The target is an acyl carrier protein from Streptomycetaceae.

Its sequence is: MSTSTAEEGLVRRIAELLREVVGEDRAWLDAVGPDTRVDGELLVESHELASWNLALRHHYGDQVDLVAHVAGLDIDQIIELTVGDVAAHVTARREDGEDGATAAAAGPAGATSPTRSAGPTGSGV

The starting minibinder is: SYEEAMRIMNEVLYELVRRLGGNYYVAQGIVSRPFMRRYERGLSPEEAAEEAAEEAAPVIRALLAA

Computed backbone of the complex, before any changes:
Amino acid sequence: MSTSTAEEGLVRRIAELLREVVGEDRAWLDAVGPDTRVDGELLVESHELASWNLALRHHYGDQVDLVAHVAGLDIDQIIELTVGDVAAHVTARREDGEDGATAAAAGPAGATSPTRSAGPTGSGV
Amino acid sequence: SYEEAMRIMNEVLYELVRRLGGNYYVAQGIVSRPFMRRYERGLSPEEAAEEAAEEAAPVIRALLAA
């Protein structure tokens, strides 16, 4: 089974959300595909990225955070970032969030992230 | 055209972020308003982008130092 078919459907849906954010028409949407570069080809601006992120979170859940994702990318990764890459991010974040229906069973005490209640030492962001 | 002007701004912005580091979209937000002010007043996109980058650089440096 090819994962690209499911991702192609997701690419179209997230591109439609972007179309609404940027105020473009169907001809613009028809030109968008999984290899379309978000910055270099679509010229997505900072405020449009923020709006797109809100739309993605509304439709796919709060665990999706495109803004946080791109904040971790260096400039070369930003230049190469495609709509397909955004779809892959959405898929990965949905799987993490939706996996948790039964996997939210009690973890062991002293789990790897007890520092939320500790001090700011390295883990306090 | 407007798209051509934006591409010119983005080329200067890539250079700025490569030099200073930091979040590209944060930097774009800081650069874009000074850029548009100059472009709308009639400066060429190249001049507008260079001047906007000069105005934005200390703001970006301050954010990175914080």
């Amino acid at each position: 089974m090819s994962t690209s078919t499911a991702e192609e459907g997701l690419v179209r849906r997230i591109a439609e959300l972007l179309r609404e954010v940027v105020g473009e028409d169907r001809a613009w949407l028809d030109a968008v595909g999984p290899d379309t570069r978000v910055d270099g080809e679509l010229l997505v601006e900072s405020h449009e990225l923020a709006s797109w992120n809100l739309a993605l979170r509304h439709h796919y859940g709060d665990q999706v955070d495109l803004v946080a994702h791109v904040a971790g990318l260096d400039i070369d990764q930003i230049i190469e970032l495609t709509v397909g890459d955004v779809a892959a991010h959405v898929t990965a974040r949905r799987e993490d969030g939706e996996d948790g229906a039964t996997a939210a069973a009690a973890g062991p005490a002293g789990a790897t992230s007890p520092t939320r209640s500790a001090g700011p030492t390295g883990s306090g962001v | 055209s407007y798209e051509e002007a934006m591409r010119i701004m983005n080329e200067v912005l890539y250079e700025l972020v490569r030099r200073l580091g930091g979040n590209y979209y944060v930097a774009q937000g800081i650069v874009s308003r000074p850029f548009m002010r100059r472009y709308e007043r009639g400066l060429s996109p190249e001049e507008a982008a260079e001047e906007a980058a000069e105005e934005a650089a200390p703001v970006i440096r301050a954010l990175l130092a914080a």

Every structure and outcome here is computed, and none has been confirmed by experiment.

We begin with N10Y, in the binder's first helix, and predicted affinity falls sharply. The original asparagine only grazes target D39 and L43. With tyrosine, the model cannot place the binder reliably, so there are no new contacts to inspect. Perhaps the ring is too bulky for this spot.

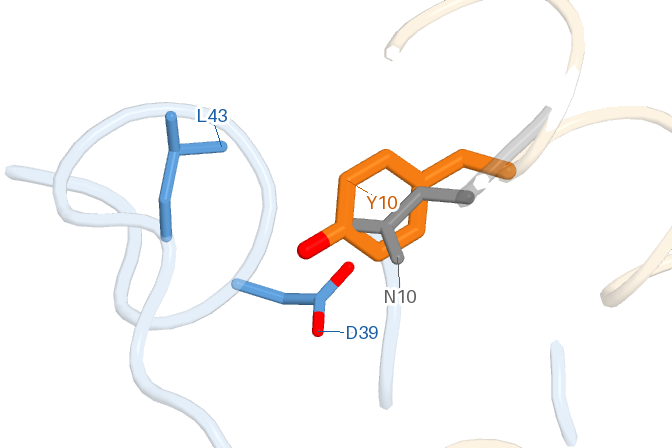
N10Y beside target D39 and L43, with the old side chain in gray, the new one in orange and target residues in blue. Each close-up shows one of several predicted models, with close polar atoms joined by dashes; some don't hold up in repeat predictions, and the text doesn't count them.

Next comes N10M/Y24R, a large predicted loss. Binder Y24, in the second helix, hydrogen-bonds to target D39 and rests against I75 and I78. Arginine could suit the acid but might cover the isoleucines poorly. The variant's placement is uncertain, though, and we cannot separate the two substitutions.

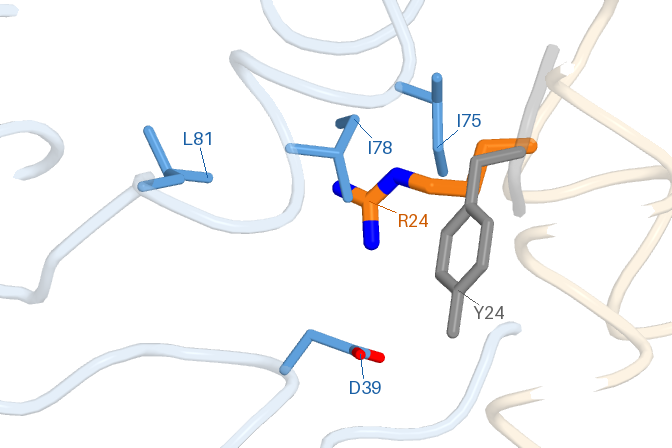
Y24R laid onto the earlier design's pose, near target D39, I75, I78 and L81.

With Y24N alone, the design is expected to be a much weaker binder. Again, no dependable complex emerges. Asparagine can form hydrogen bonds, but it probably lacks the reach and surface to serve target D39 and the isoleucines together.

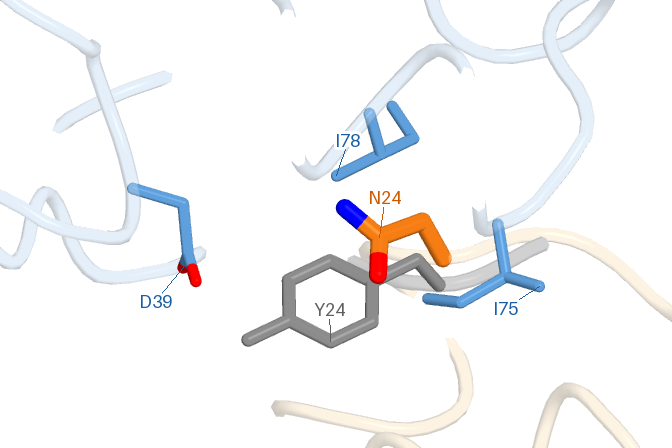
Y24N laid onto the earlier design's pose, with target D39, I75 and I78.

Now take Y2R/E3R, at the start of the first helix: predicted affinity increases. Binder Y2 only brushed target E45, whereas R2 forms a salt bridge with it. R3 keeps the old glutamate's contact with target L43 and adds a hydrogen bond to the E41 backbone. Positive charge plausibly suits this acidic stretch, although the credit belongs to the pair. We carry both forward in the running best.

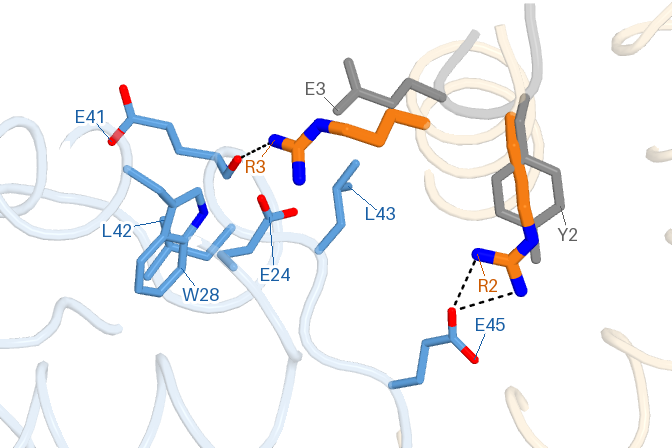
Y2R/E3R, with target residues including E41, L43 and E45.

R3H/Y25I makes the design far less likely to bind, by the model. Histidine replaces the arginine that reaches target E41, and isoleucine replaces a ring lying against target S46, L49, V70 and I78. Either shorter side chain might fall short of its partners, but the complex is too uncertain to say.

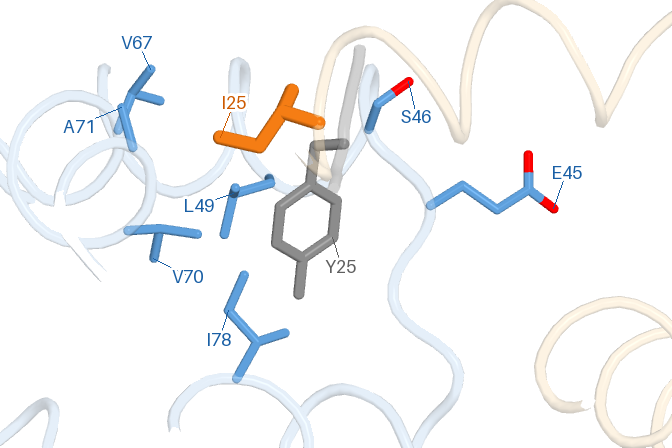
Y25I among target residues including S46, L49, V70 and I78.

For R18K, in the first helix, predicted affinity decreases. Both side chains lie against target I75, but only arginine makes the salt bridge to D76. Charge alone seems insufficient here; arginine's longer reach and broad tip probably matter.

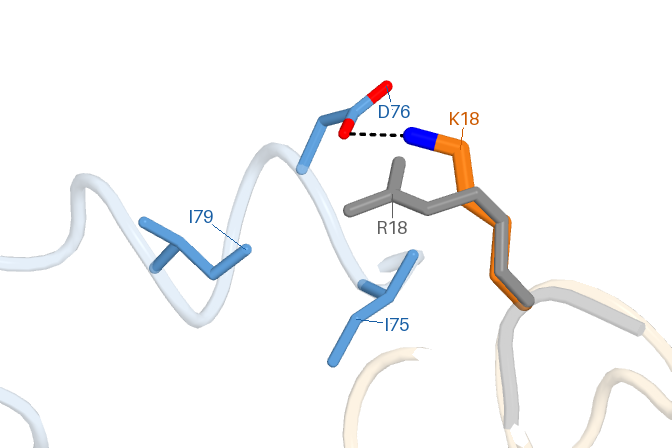
R18K beside target I75, D76 and I79.

We return to binder position 10 with N10R, and this is a predicted gain. In the running best, the asparagine hydrogen-bonds to target D39. Arginine forms a salt bridge there, nestles against L43 and hydrogen-bonds to the backbone of L43 and V44. Binder Q28 also picks up hydrogen bonds to target D39 and the V44 backbone, while binder R2 and M6 lose hold of target E45. A long, positive hydrogen-bond donor appears well matched to an acid beside exposed loop backbone. R10 joins the running best.

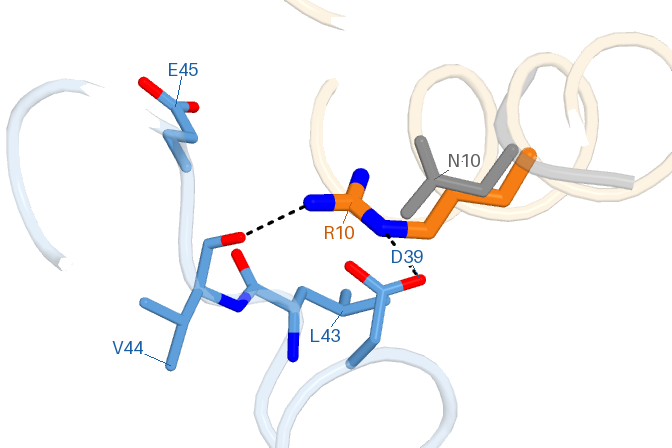
N10R with target D39, L43, V44 and E45.

Under R10D/N23R, predicted affinity drops steeply, and the model finds no trustworthy arrangement. Aspartate would put a negative charge by target D39, a likely source of repulsion. But binder N23, a loop residue that just skims target A71, changes too, so the cause is not isolated.

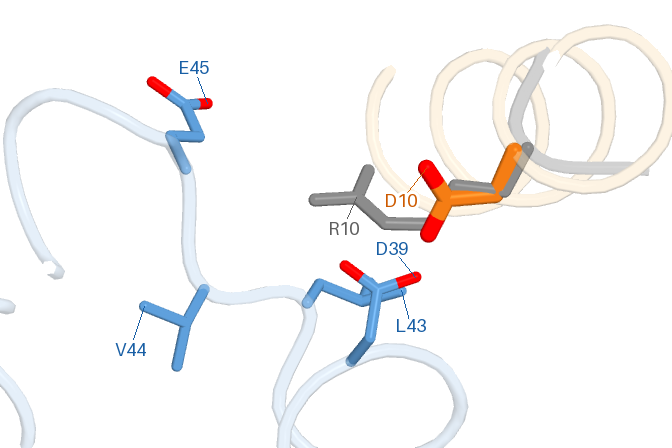
R10D laid onto the earlier design's pose, near target D39, L43, V44 and E45.

N23Y is expected to give a weaker binder. The tyrosine settles against target V70 and A71, where asparagine made only glancing contact. The contacts don't explain the loss, and they remind us that touching more of the target need not help.

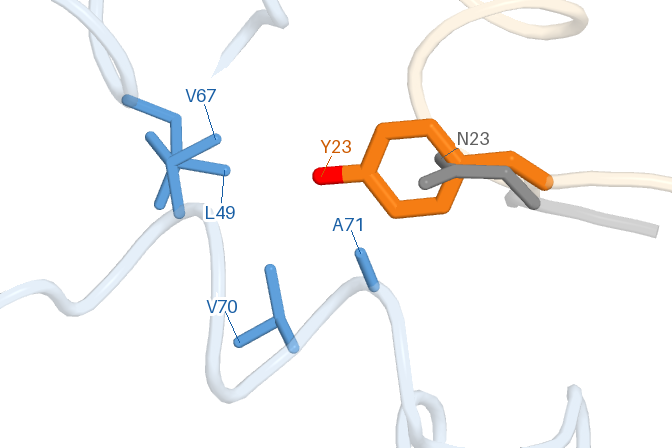
N23Y near target L49, V67, V70 and A71.

Then we have V17A, in the first helix, and a large predicted loss. Valine and alanine both touch target I75, so the partner is unchanged. Presumably the smaller side chain leaves this hydrophobic contact poorly filled.

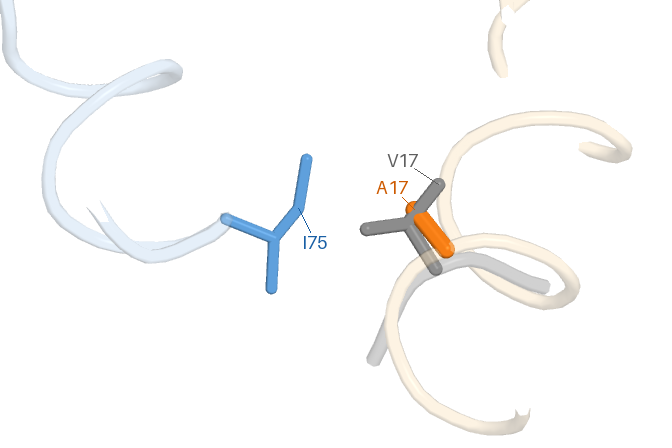
V17A next to target I75.

With S32R, in the second helix, predicted affinity rises. Serine has no consistent contact with the target. Arginine stretches to target E45, lies along it and forms a salt bridge, pairing with the acid that binder R2 had let go. We keep R32 in the running best.

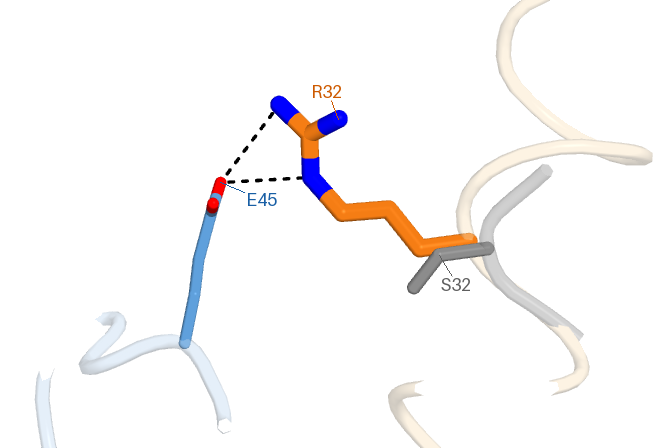
S32R and target E45.

R10W leaves the design much less likely to bind, by the model, which cannot settle on a complex. Tryptophan has neither arginine's charge for target D39 nor its array of donors for the loop backbone. As with tyrosine, a rigid ring seems a poor match.

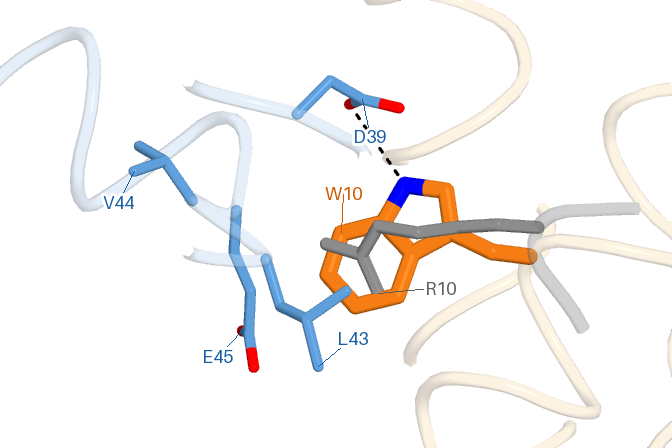
R10W beside target D39, L43, V44 and E45.

What about R10N/Q28R? Predicted affinity decreases greatly. Binder R28 makes a salt bridge to target D39, where glutamine had a hydrogen bond, and still engages V44, E45 and S46. But N10 scarcely reaches the target. Binder R7 gains contact with target L43, while R3 loses its bond to target E41 and R32 no longer lies along E45. An arginine at 28 apparently cannot stand in for the one at 10, though its own effect is unknown.

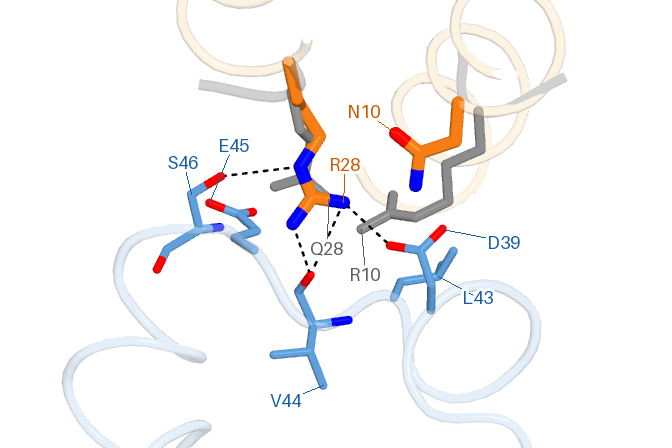
R10N/Q28R with target D39, L43, V44, E45 and S46.

R3Y leaves predicted affinity essentially unchanged. Tyrosine, like arginine, hydrogen-bonds to the backbone of target E41 and leans on L43. That suggests binder position 3 can do without a positive charge. The running best retains R3.

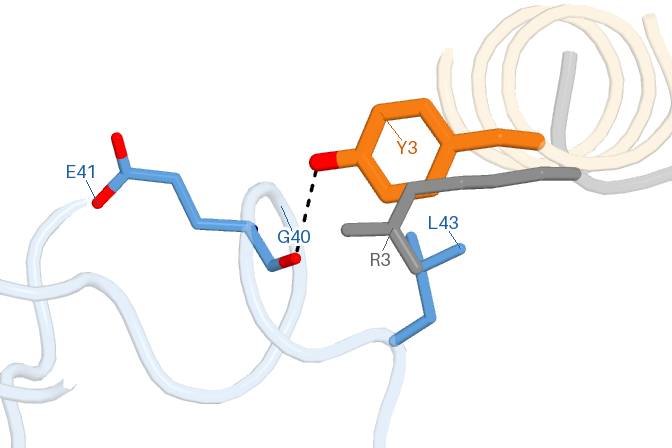
R3Y near target G40, E41 and L43.

The pair R10N/R32A brings a heavy predicted loss. Asparagine manages only a hydrogen bond to target D39, alanine cannot hold E45, and binder Q28 loses its bond to D39. New contacts from binder M6 and R7, to target E45 and L43 respectively, do not compensate. Each arginine helped when introduced, so both removals probably contribute.

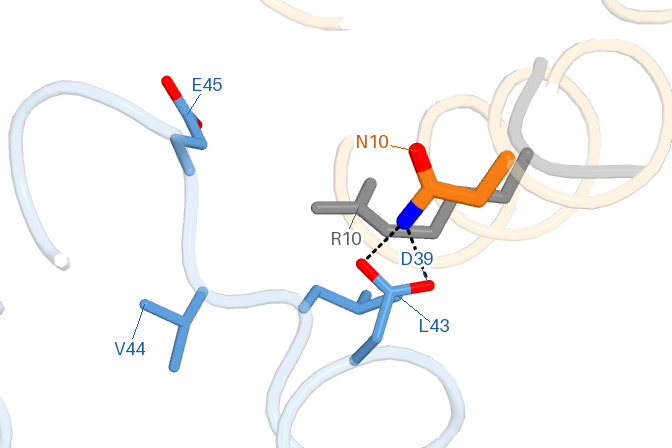
R10N among target D39, L43, V44 and E45.

With R10E, we expect a far weaker binder. The salt bridge and backbone hydrogen bonds give way to a negative charge close to target D39, and binder Q28 again loses its bond to that acid. Binder R7 moves against target L43, but repulsion and the lost bonds likely dominate.

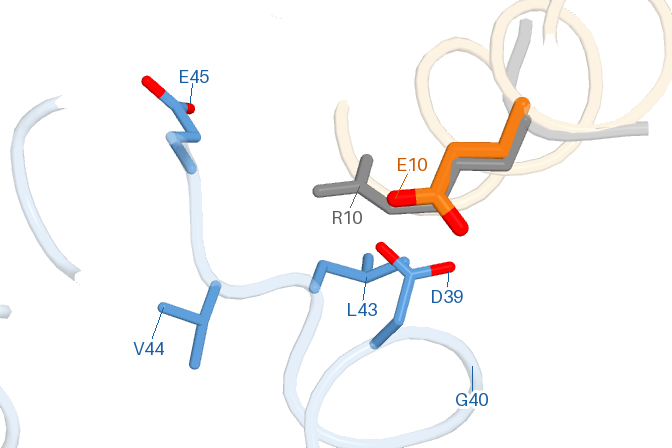
R10E with target D39, G40, L43, V44 and E45.

For Y14V, in the first helix, predicted affinity falls a long way. Tyrosine hydrogen-bonds to target D39 and covers I75 and I79; valine keeps only I75. Binder R3 and R10 also lose backbone hydrogen bonds to target E41, L43 and V44, so Y14 may help seat the whole helix.

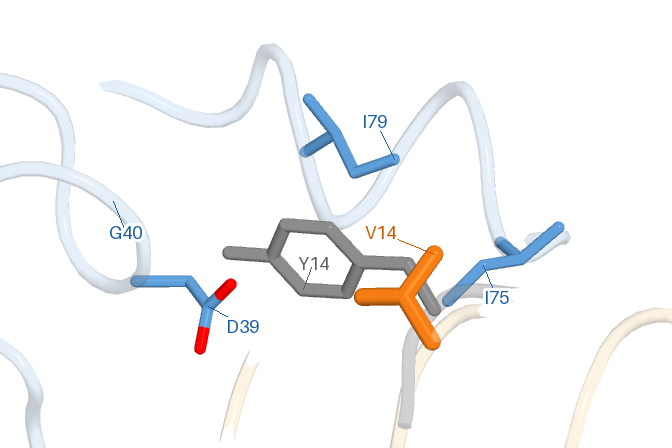
Y14V beside target D39, G40, I75 and I79.

Y14F is a large predicted loss as well. Phenylalanine keeps the ring and lacks only the hydroxyl, yet the binder's position becomes uncertain. Taken with the valine result, this points to the hydrogen bond with target D39 as important.

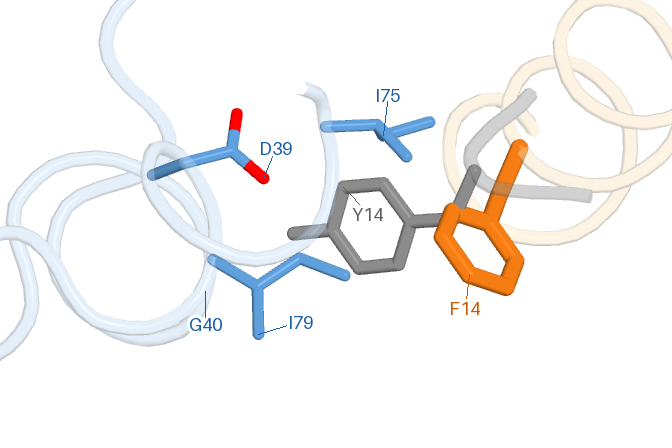
Y14F beside target D39, G40, I75 and I79.

The best design overall carries Y2R/E3R/N10R/S32R. Its interface is modelled with confidence, and its predicted affinity is far above that of the starting design.

Its sequence is: SRREAMRIMREVLYELVRRLGGNYYVAQGIVRRPFMRRYERGLSPEEAAEEAAEEAAPVIRALLAA

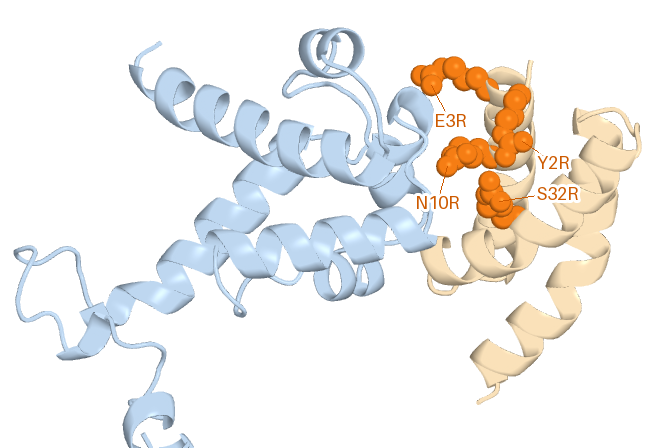
The final complex, with the target in pale blue, the binder in pale orange and side chains that differ from the start as orange spheres.

So what does this target want? The predictions favor surrounding its D39 with hydrogen-bond donors: binder R10, Y14, Y24 and Q28. Position 10 does best with arginine, which also reaches the backbone of the target's loop. Tyrosines suit 14 and 24, where they join D39 to the hydrophobic patch of target I75, I78 and I79. Binder V17 adds cover for I75, and Y25 spans target L49, V70 and I78, although Y25 was never varied alone.

Around that core, the predictions favor arginine at binder position 18 for target D76 and at 32 for E45, with either arginine or tyrosine at 3. They argue against acids or aromatic rings at 10, removing the hydroxyl at 14, shrinking 17 or 24, lysine at 18 and tyrosine at 23.